# An antibody Fv against a STAS domain-containing protein

The target is a STAS domain-containing protein from Pseudonocardiaceae: MSAPRELSLTWTSPAPDVVTVAPDGDLDYATSDALADAVAALLDERPGIRELRIDCAGIEYCDSYGLSSLLMVRRRTHAAGVVLHLNNRSGALERLLRVTSTLEHLTGAGGSAREQKLDT

The starting Fv, with VH and VL each numbered sequentially: VH: QVQLVQSGAEVKKPGSSVKVSCKASGGTSSNGIISWVRQAPGQGLEYLGYIFRFLDTPNYNEKFKGRVTITADKSTSTAYMELSSLRSEDTAVYYCARLELDMGTADAALDVWGQGTMVTVSS VL: DVVMTQSPLSLPVTLGQPASISCRSSQSLVGSKGTNWLNWFQQRPGQSPRRLIYKASKRDSGVPDRFSGSGSGTDFTLKISRVEAEDVGVYYCMQDIGFPFTFGQGTKLEIK

Folding the sequences together gives this model.
């Protein structure tokens, strides 16, 4: 018997215009929509936020589905004018983002893969 | 179990474009990454770029930026690679391949390859 | 981009004898945690490529133990302890320290 993997999201608001979400568990096929959908709901409910921080310390696994969820979060926060941070990335997550050339795009560091087709 | 089936061989004139398809079948629906790699006759392998299939979000080797367009159609589980302004040196077999990446392995496993599509550019 | 250079480009080998293929990169393939991000692929005649070795020295699933990889930094070697007829094909190194992934020119292994 194998239960589906679980992802829990812990939300805090360190300032009125700043929200932090801390995913705990796996970002995979079974859980990837949960994060992206929750961020979409947040942006709809709180149009005044300026910054979203993802605390990545609790992410234990991330595959291409999890990475796609993070890219969707980036797309939605960017469209809403919300600054996105991926804080406390593990070395394994860091490597995944670097080898796919998505790190600079997801962190807003500029000069990443040139933001060409990804920002439209 | 996952198979990648590509469109058939093409003969093109210099200056034209070619669009190669890569259909995934035999697996579950996936947000997987499809890569494109080419091999000129008697030559080595060259990585063109990849796409996140469900997001239709490509990333390109800068060498081909401006000439290559990689797209995906979620409804048909098909990825496409289009190369424009064709030259004779673009004659090659074009492969699609699934790129498996995760935090556990962190390596670029090109684990499933299409059969290849021969594109001949002749003047 | 990281340039990968293989030698030799053509390698005739007698059945049952060892073979050795060299790969050199234009920059270090050592990651921040000491991992060497180097792969070896085999392409048999008429087939798509198949990965043999990853992280410079680890055999992929189902790869015979006569294949081994070694090296670090910028210099890497693929060895076949005893060449068999099924080993005929072209061998490629590929770096995955960063995008885009780049391949060596290939080494064609033939039975003489």
């Amino acid at each position: 018997m194998s239960a589906p993997r679980e992802l829990s999201l812990t939300w805090t608001s360190p300032a009125p215009d700043v929200v932090t979400v801390a995913p705990d568990g796996d970002l995979d096929y079974a859980t990837s929509d949960a994060l992206a959908d929750a961020v979409a709901a947040l942006l709809d409910e709180r149009p005044g936020i300026r910054e979203l921080r993802i605390d990545c310390a609790g992410i234990e696994y991330c595959d291409s589905y999890g990475l796609s969820s993070l890219l969707m979060v980036r797309r939605r926060t960017h469209a809403a004018g919300v600054v996105l941070h991926l804080n406390n990335r593990s070395g394994a997550l860091e490597r995944l983002l670097r080898v796919t050339s998505t790190l600079e795009h997801l962190t807003g560091a500029g000069g990443s893969a040139r933001e060409q087709k990804l920002d439209t | 179990q996952v198979q990648l089936v590509q469109s058939g061989a093409e003969v093109k004139k210099p200056g034209s474009s070619v669009k190669v398809s890569c259909k995934a079948s035999g697996g579950t629906s996936s947000n997987g990454i499809i890569s494109w790699v080419r091999q000129a006759p008697g030559q080595g392998l060259e990585y063109l770029g990849y796409i996140f299939r469900f997001l239709d979000t490509p990333n390109y080797n800068e060498k081909f930026k401006g000439r290559v367009t990689i797209t995906a159609d979620k409804s048909t589980s098909t990825a496409y690679m289009e190369l424009s302004s064709l030259r004779s040196e673009d004659t090659a077999v074009y492969y699609c391949a699934r790129l498996e990446l995760d935090m556990g392995t962190a390596d670029a496993a090109l684990d499933v390859w299409g059969q290849g599509t021969m594109v001949t550019v002749s003047s | 981009d990281v340039v990968m250079t293989q030698s030799p480009l053509s390698l005739p080998v007698t059945l049952g004898q060892p073979a050795s293929i060299s790969c050199r990169s234009s920059q270090s393939l050592v990651g921040s945690k000491g991992t060497n991000w180097l792969n070896w692929f085999q392409q048999r005649p008429g087939q798509s490529p198949r990965r043999l070795i990853y992280k410079a020295s680890k055999r992929d699933s189902g790869v015979p133990d006569r294949f081994s990889g070694s090296g670090s930094g910028t210099d890497f070697t693929l060895k076949i302890s005893r060449v068999e007829a099924e080993d005929v094909g072209v061998y490629y190194c590929m770096q995955d320290i960063g995008f885009p992934f780049t391949f060596g020119q290939g080494t064609k292994l033939e039975i003489k």

Every structure and binding outcome here comes from a computed prediction, and none is measured.

## The rim of the interface

VH F54, in CDR-H2, has no steady contact with the target. What does F54K do?

Predicted affinity increases, and the mutation is carried forward. K54 forms a salt bridge with target D33, and VH N59 gains a hydrogen bond to the backbone of target S101. The likely benefit is a positive charge within reach of an acidic side chain.

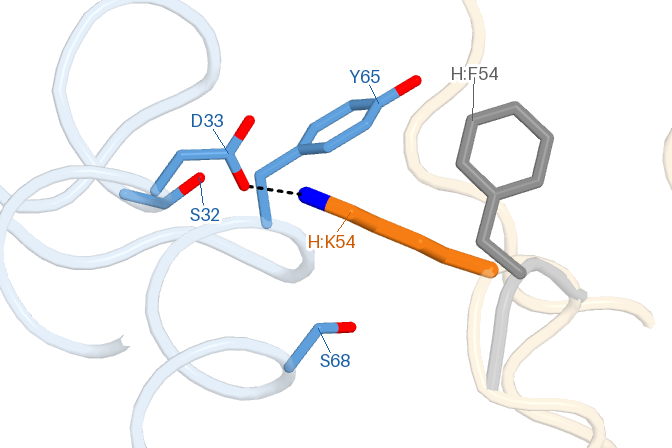
VH F54K beside target S32, D33, Y65 and S68, with the old side chain gray, the new one orange and target residues blue. These views use one predicted model apiece and draw its polar contacts as dashes; the description keeps to bonds found in a majority of the models.

VL S32, in CDR-L1, also lacks a steady partner. How does S32R fare?

This mutant decreases predicted affinity and is set aside. R32 only grazes target G91, while VH L101 loses target T100 and the backbone of VH A106 loses its hydrogen bond to target R95. The arginine forms no salt bridge and may disturb CDR-H3.

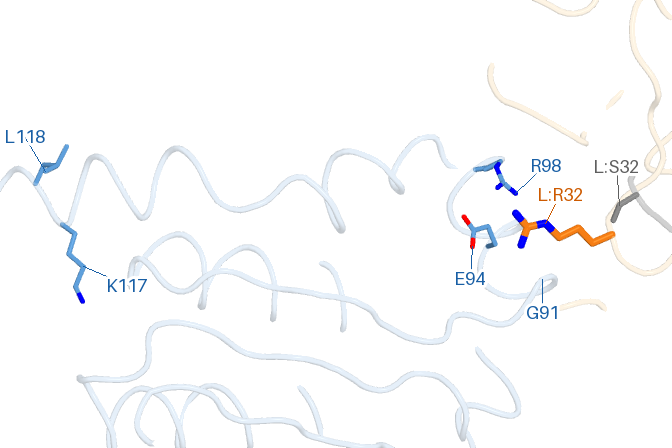
VL S32R with target G91, E94 and R98.

VH N59 hydrogen-bonds to the backbone of target T100 and S101, and VL W37 rests against target R95. What follows from combining VH N59Y with VL W37L?

Predicted affinity decreases sharply, and neither mutation is kept. The complex cannot be modelled reliably. Tyrosine may be too large to replace the asparagine's bonds, and leucine lacks a flat ring to lay against arginine, but the two effects cannot be separated.

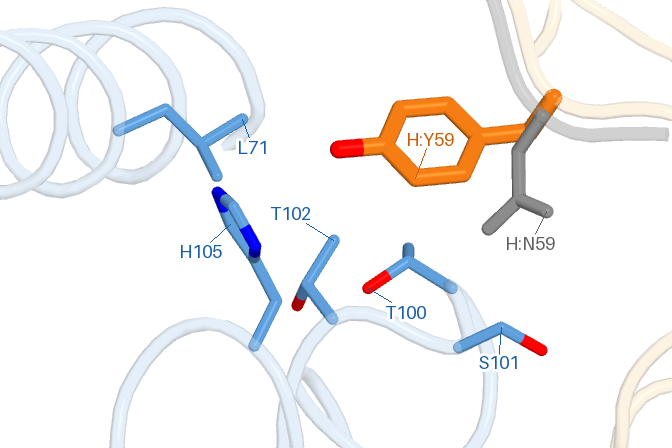
VH N59Y with target T100, S101 and T102.

## CDR-H1 and CDR-H2 against the target helices

VH G32, in CDR-H1, only brushes target S64. What happens with G32E?

There is a large increase in predicted affinity, and E32 joins K54 in the best design so far. The glutamate lies against target S64, Y65 and S68 and hydrogen-bonds to S68. VH L101 also gains target D63 and S64, and VH M103 gains target L96. The new side chain probably fills space left empty by glycine while giving a serine hydroxyl an acceptor.

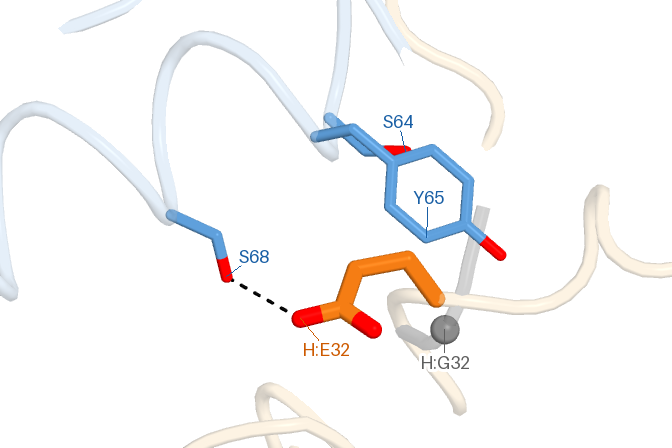
VH G32E with target S64, Y65 and S68.

VH Y50, in CDR-H2, leans on target T100 and hydrogen-bonds to its backbone. What is the effect of Y50I?

Predicted affinity is about unchanged, so the tyrosine stays. I50 loses the hydrogen bond but still touches target T100, which VH F52 now reaches too. A bulky hydrophobic side chain seems sufficient here, perhaps with help from its neighbors.

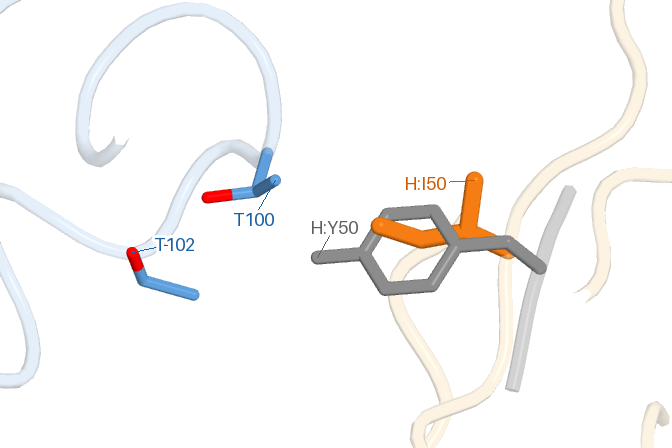
VH Y50I with target T100 and T102.

VH L55 sits against target S68, L71 and M72, and its backbone hydrogen-bonds to target R75. How does L55F compare?

It decreases predicted affinity steeply and is dropped. F55 keeps target S68 and M72 but loses L71 and the bond to R75. The hydrogen bonds of VH E32 and T57 and the salt bridge of VH K54 also disappear. The ring is probably too large for this spot and pushes its neighbors away from their partners.

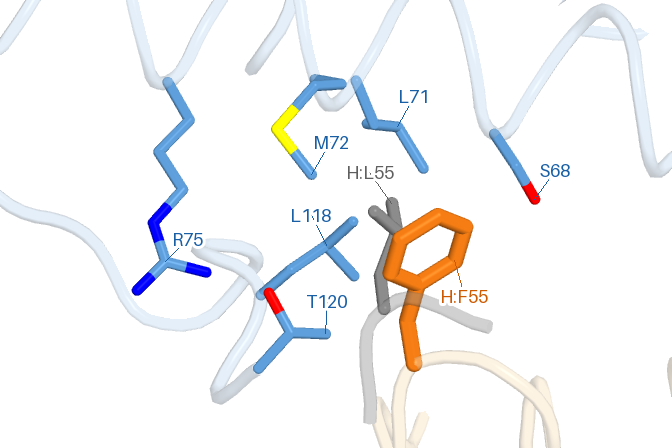
VH L55F with target S68, L71, M72 and R75.

VH E32 contacts target S64, Y65 and S68, while VH Y50 holds target T100. What do E32L and Y50G do together?

Predicted affinity decreases greatly, no dependable binding arrangement emerges, and the pair is discarded. Leucine cannot hydrogen-bond to target S68 through its side chain, and glycine offers T100 no side chain at all. Either loss, or both, could be responsible.

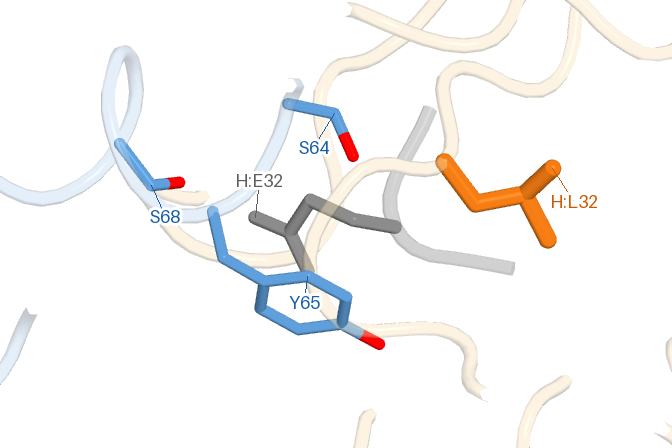
VH E32L with target S64, Y65 and S68, the mutant laid onto the earlier design's pose.

## CDR-H3 and its neighbors

VH K54 pairs with target D33, and VH L101, in CDR-H3, touches target D63, S64, L67, L96 and T100. What comes of K54E with L101V?

The result is a decrease in predicted affinity, so K54 and L101 remain. E54 has no lasting contact. V101 keeps target S64, L96 and T100 and adds a backbone hydrogen bond with S64, but misses D63 and L67. Both the lost salt bridge and the shorter reach are plausible causes.

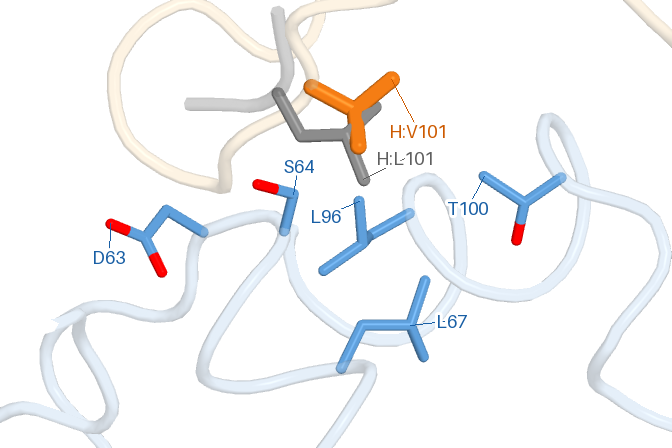
VH L101V with target D63, S64, L67, L96 and T100.

VH M103 nestles among target I59, Y61, C62, A92, L93 and L96, and its backbone hydrogen-bonds with that of C62. What does M103I change?

Predicted affinity decreases markedly, and methionine is retained. I103 preserves the backbone bond and every partner except target I59, so the contacts hardly explain so large an effect. Possibly the long, flexible methionine fits this pocket in a way that a branched side chain cannot.

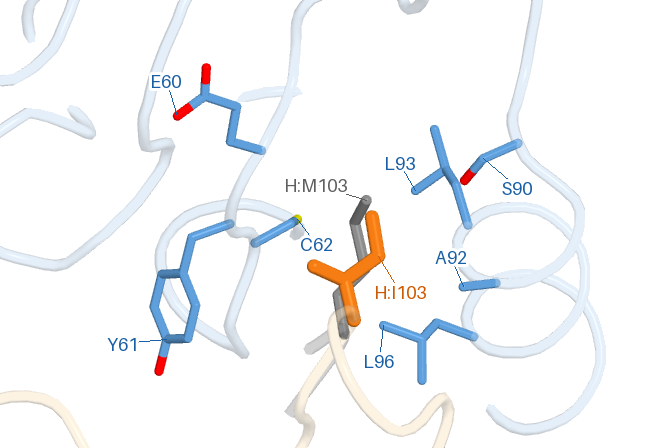
VH M103I with target Y61, C62, A92, L93 and L96.

VH I33, in CDR-H1, rests on target S64. Where does I33Q lead?

It leads to a large decrease in predicted affinity and is not kept. The binder shifts, leaving Q33 only skimming target S64 and T100. VH E32 loses its hydrogen bond to target S68, and VH L55 loses target M72. The compact, nonpolar isoleucine may help seat the surrounding loops.

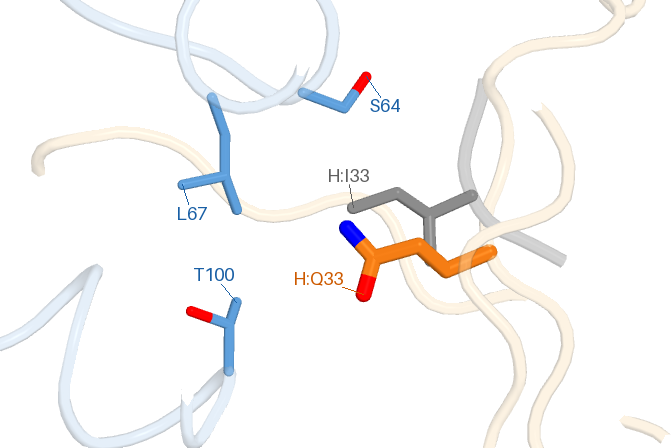
VH I33Q with target S64, L67 and T100.

VH L101 spans target D63, S64, L67, L96 and T100. What happens with L101Q alone?

Predicted affinity decreases sharply, and leucine stays. The mutant has no trustworthy placement on the target, so its contacts are unknown. A polar amide may be costly to bury beside target L67 and L96.

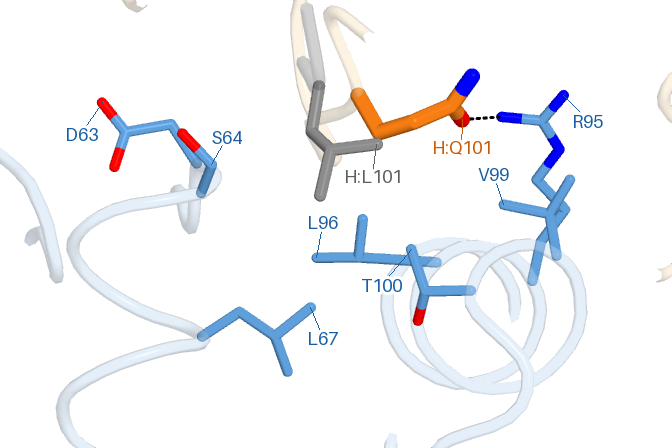
VH L101Q with target S64, L67, L96, V99 and T100.

How does VH L101N, with a shorter amide, fare in place of the leucine on that same patch?

Again the decrease in predicted affinity is large, and the mutant is set aside without a reliable model of the complex. Asparagine is close to leucine in size, which suggests that this position needs hydrophobic character.

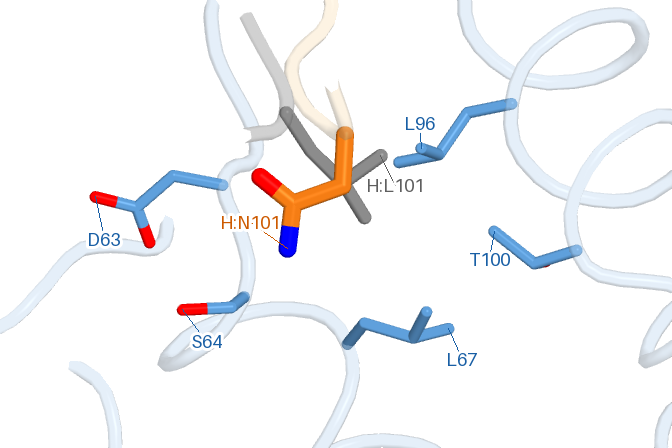
VH L101N with target D63, S64, L67, L96 and T100.

## CDR-H2 beside target T100

VH Y50 touches target T100 and hydrogen-bonds to its backbone. What does removing the hydroxyl with Y50F do?

Predicted affinity decreases, and tyrosine remains. F50 still touches target T100, without the bond. VH L101 rearranges, trading its packing against target D63, S64 and T100 for V99 and a backbone bond with S64. Since Y50I loses the same hydrogen bond at no clear cost, this rearrangement may matter more than the bond.

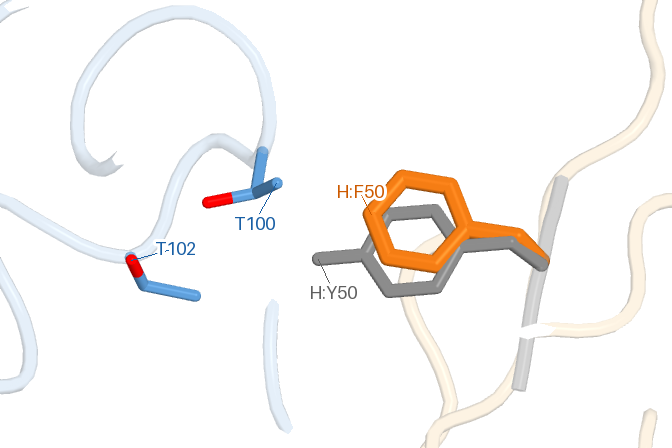
VH Y50F with target T100 and T102.

What if VH Y50S replaces the ring that lies against target T100 with a small hydroxyl-bearing side chain?

Predicted affinity decreases greatly, and the mutation is dropped. S50 has no steady partner and the binder moves: VH I33 now meets target V99 and T100, while VH E32 loses target S64, Y65 and its bond to S68. Bulk at VH position 50 probably helps hold the binder's orientation.

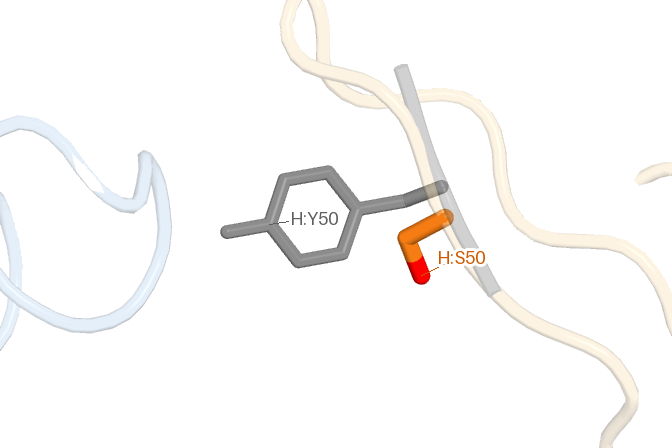
VH Y50S, with the old binder laid onto the new pose.

## CDR-H1 and CDR-H2 from target S64 to T100

VH E32 covers target S64, Y65 and S68, hydrogen-bonding to S68, and VH I33 touches S64. How do E32K and I33L fare together?

They decrease predicted affinity steeply, and neither is kept. Both new side chains merely graze target S64. VH N31 picks up target S64 and Y65, but VH L101 loses target D63 and S64, and VH M103 loses target I59. Lysine's inability to accept the hydrogen bond may contribute, as may leucine's different branching.

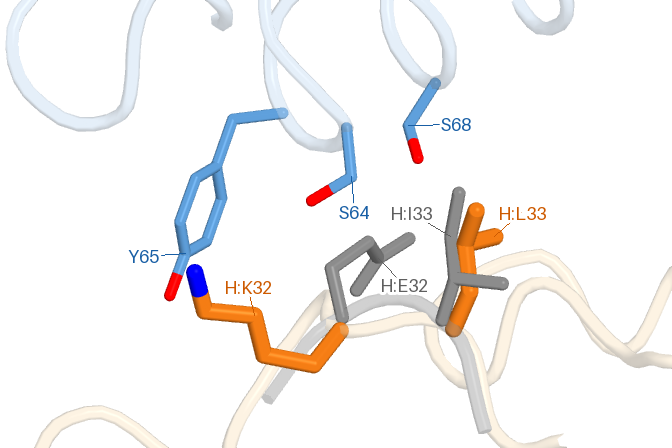
VH E32K and I33L with target S64, Y65 and S68.

VH N31 makes only glancing contact with target Y65, while VH L55 lies against target S68, L71 and M72, with a backbone bond to R75. What do N31G and L55V do together?

Predicted affinity increases, and both enter the best design so far. The G31 backbone hydrogen-bonds to target Y65, and V55 preserves the leucine's contacts. VH T28 gains target Y29 and a backbone bond to Y65, and VH K54 adds a hydrogen bond to target S32, although VH L101 loses some packing. Glycine may let CDR-H1 settle closer, and valine may fit where phenylalanine crowds, but neither mutation can be credited alone.

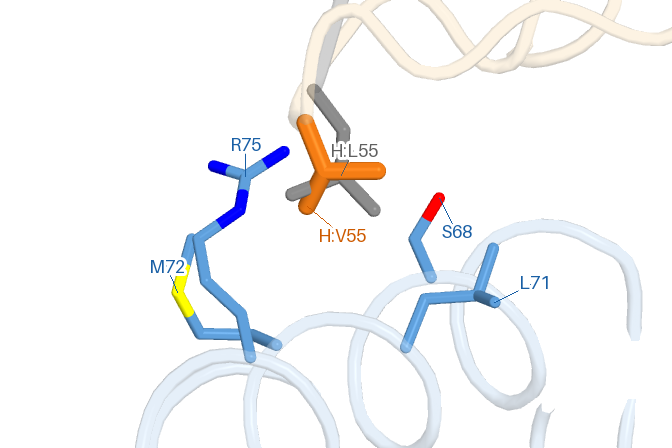
VH L55V with target S68, L71, M72 and R75.

With VH G31 and V55 in place, VH Y50 still touches target T100 and bonds to its backbone. What does Y50F do in this setting?

Predicted affinity holds roughly level, so tyrosine stays. F50 keeps target T100 without the bond. VH F52 gains that threonine and VH A106 gains packing against target R95, while VL I97 loses a backbone bond to R95 and VL F99 loses target S101. These changes may offset one another, and the cost of Y50F appears to depend on the surrounding sequence.

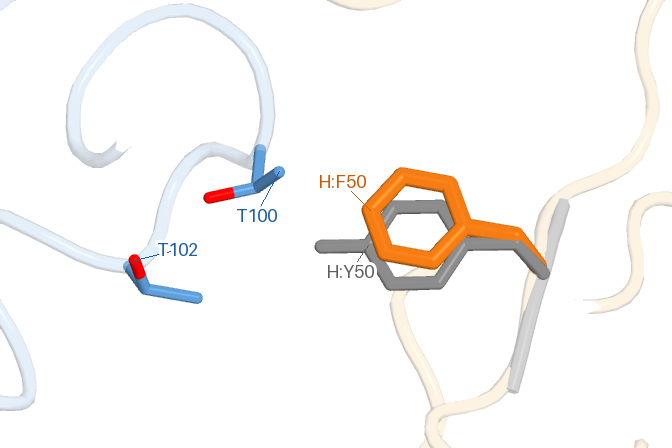
VH Y50F shown with target T100 and T102.

## The whole interface

The best design overall carries VH N31G, G32E, F54K and L55V, with a large increase in predicted affinity over the start and a confidently modelled interface.

Its sequence is: VH: QVQLVQSGAEVKKPGSSVKVSCKASGGTSSGEIISWVRQAPGQGLEYLGYIFRKVDTPNYNEKFKGRVTITADKSTSTAYMELSSLRSEDTAVYYCARLELDMGTADAALDVWGQGTMVTVSS VL: DVVMTQSPLSLPVTLGQPASISCRSSQSLVGSKGTNWLNWFQQRPGQSPRRLIYKASKRDSGVPDRFSGSGSGTDFTLKISRVEAEDVGVYYCMQDIGFPFTFGQGTKLEIK

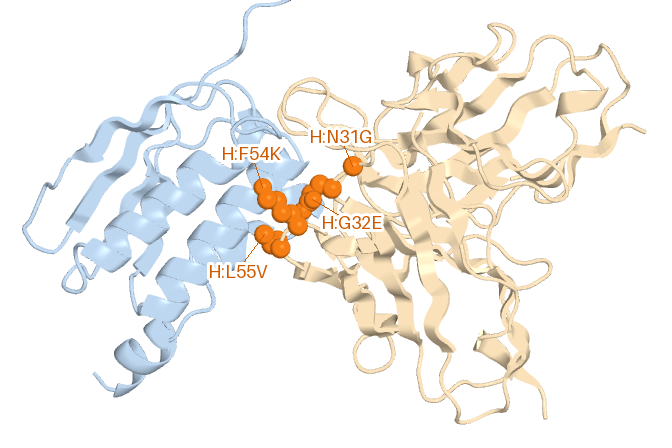
The final complex, with the target pale blue, the binder pale orange and side chains that differ from the start as orange spheres.

Along the target helix from S64 to R75, the predictions favor glutamate at VH 32 to hydrogen-bond with target S68, isoleucine at VH 33, and a modest aliphatic side chain at VH 55, where valine is favored in combination with glycine at VH 31. Beside that helix, they favor lysine at VH 54, facing target D33.

In CDR-H3, they favor hydrophobic leucine at VH 101 and unbranched methionine at VH 103, both reaching target L96. VH 50 needs bulk against target T100, with the hydroxyl sometimes dispensable. VH F52, T57, N59 and D102 also carry modelled contacts, as do VL W37 and D96 around target R95, though none is varied alone.

The predictions disfavor amides at VH 33 or 101, isoleucine at VH 103, a small residue at VH 50, an aromatic ring at VH 55 and arginine at VL 32.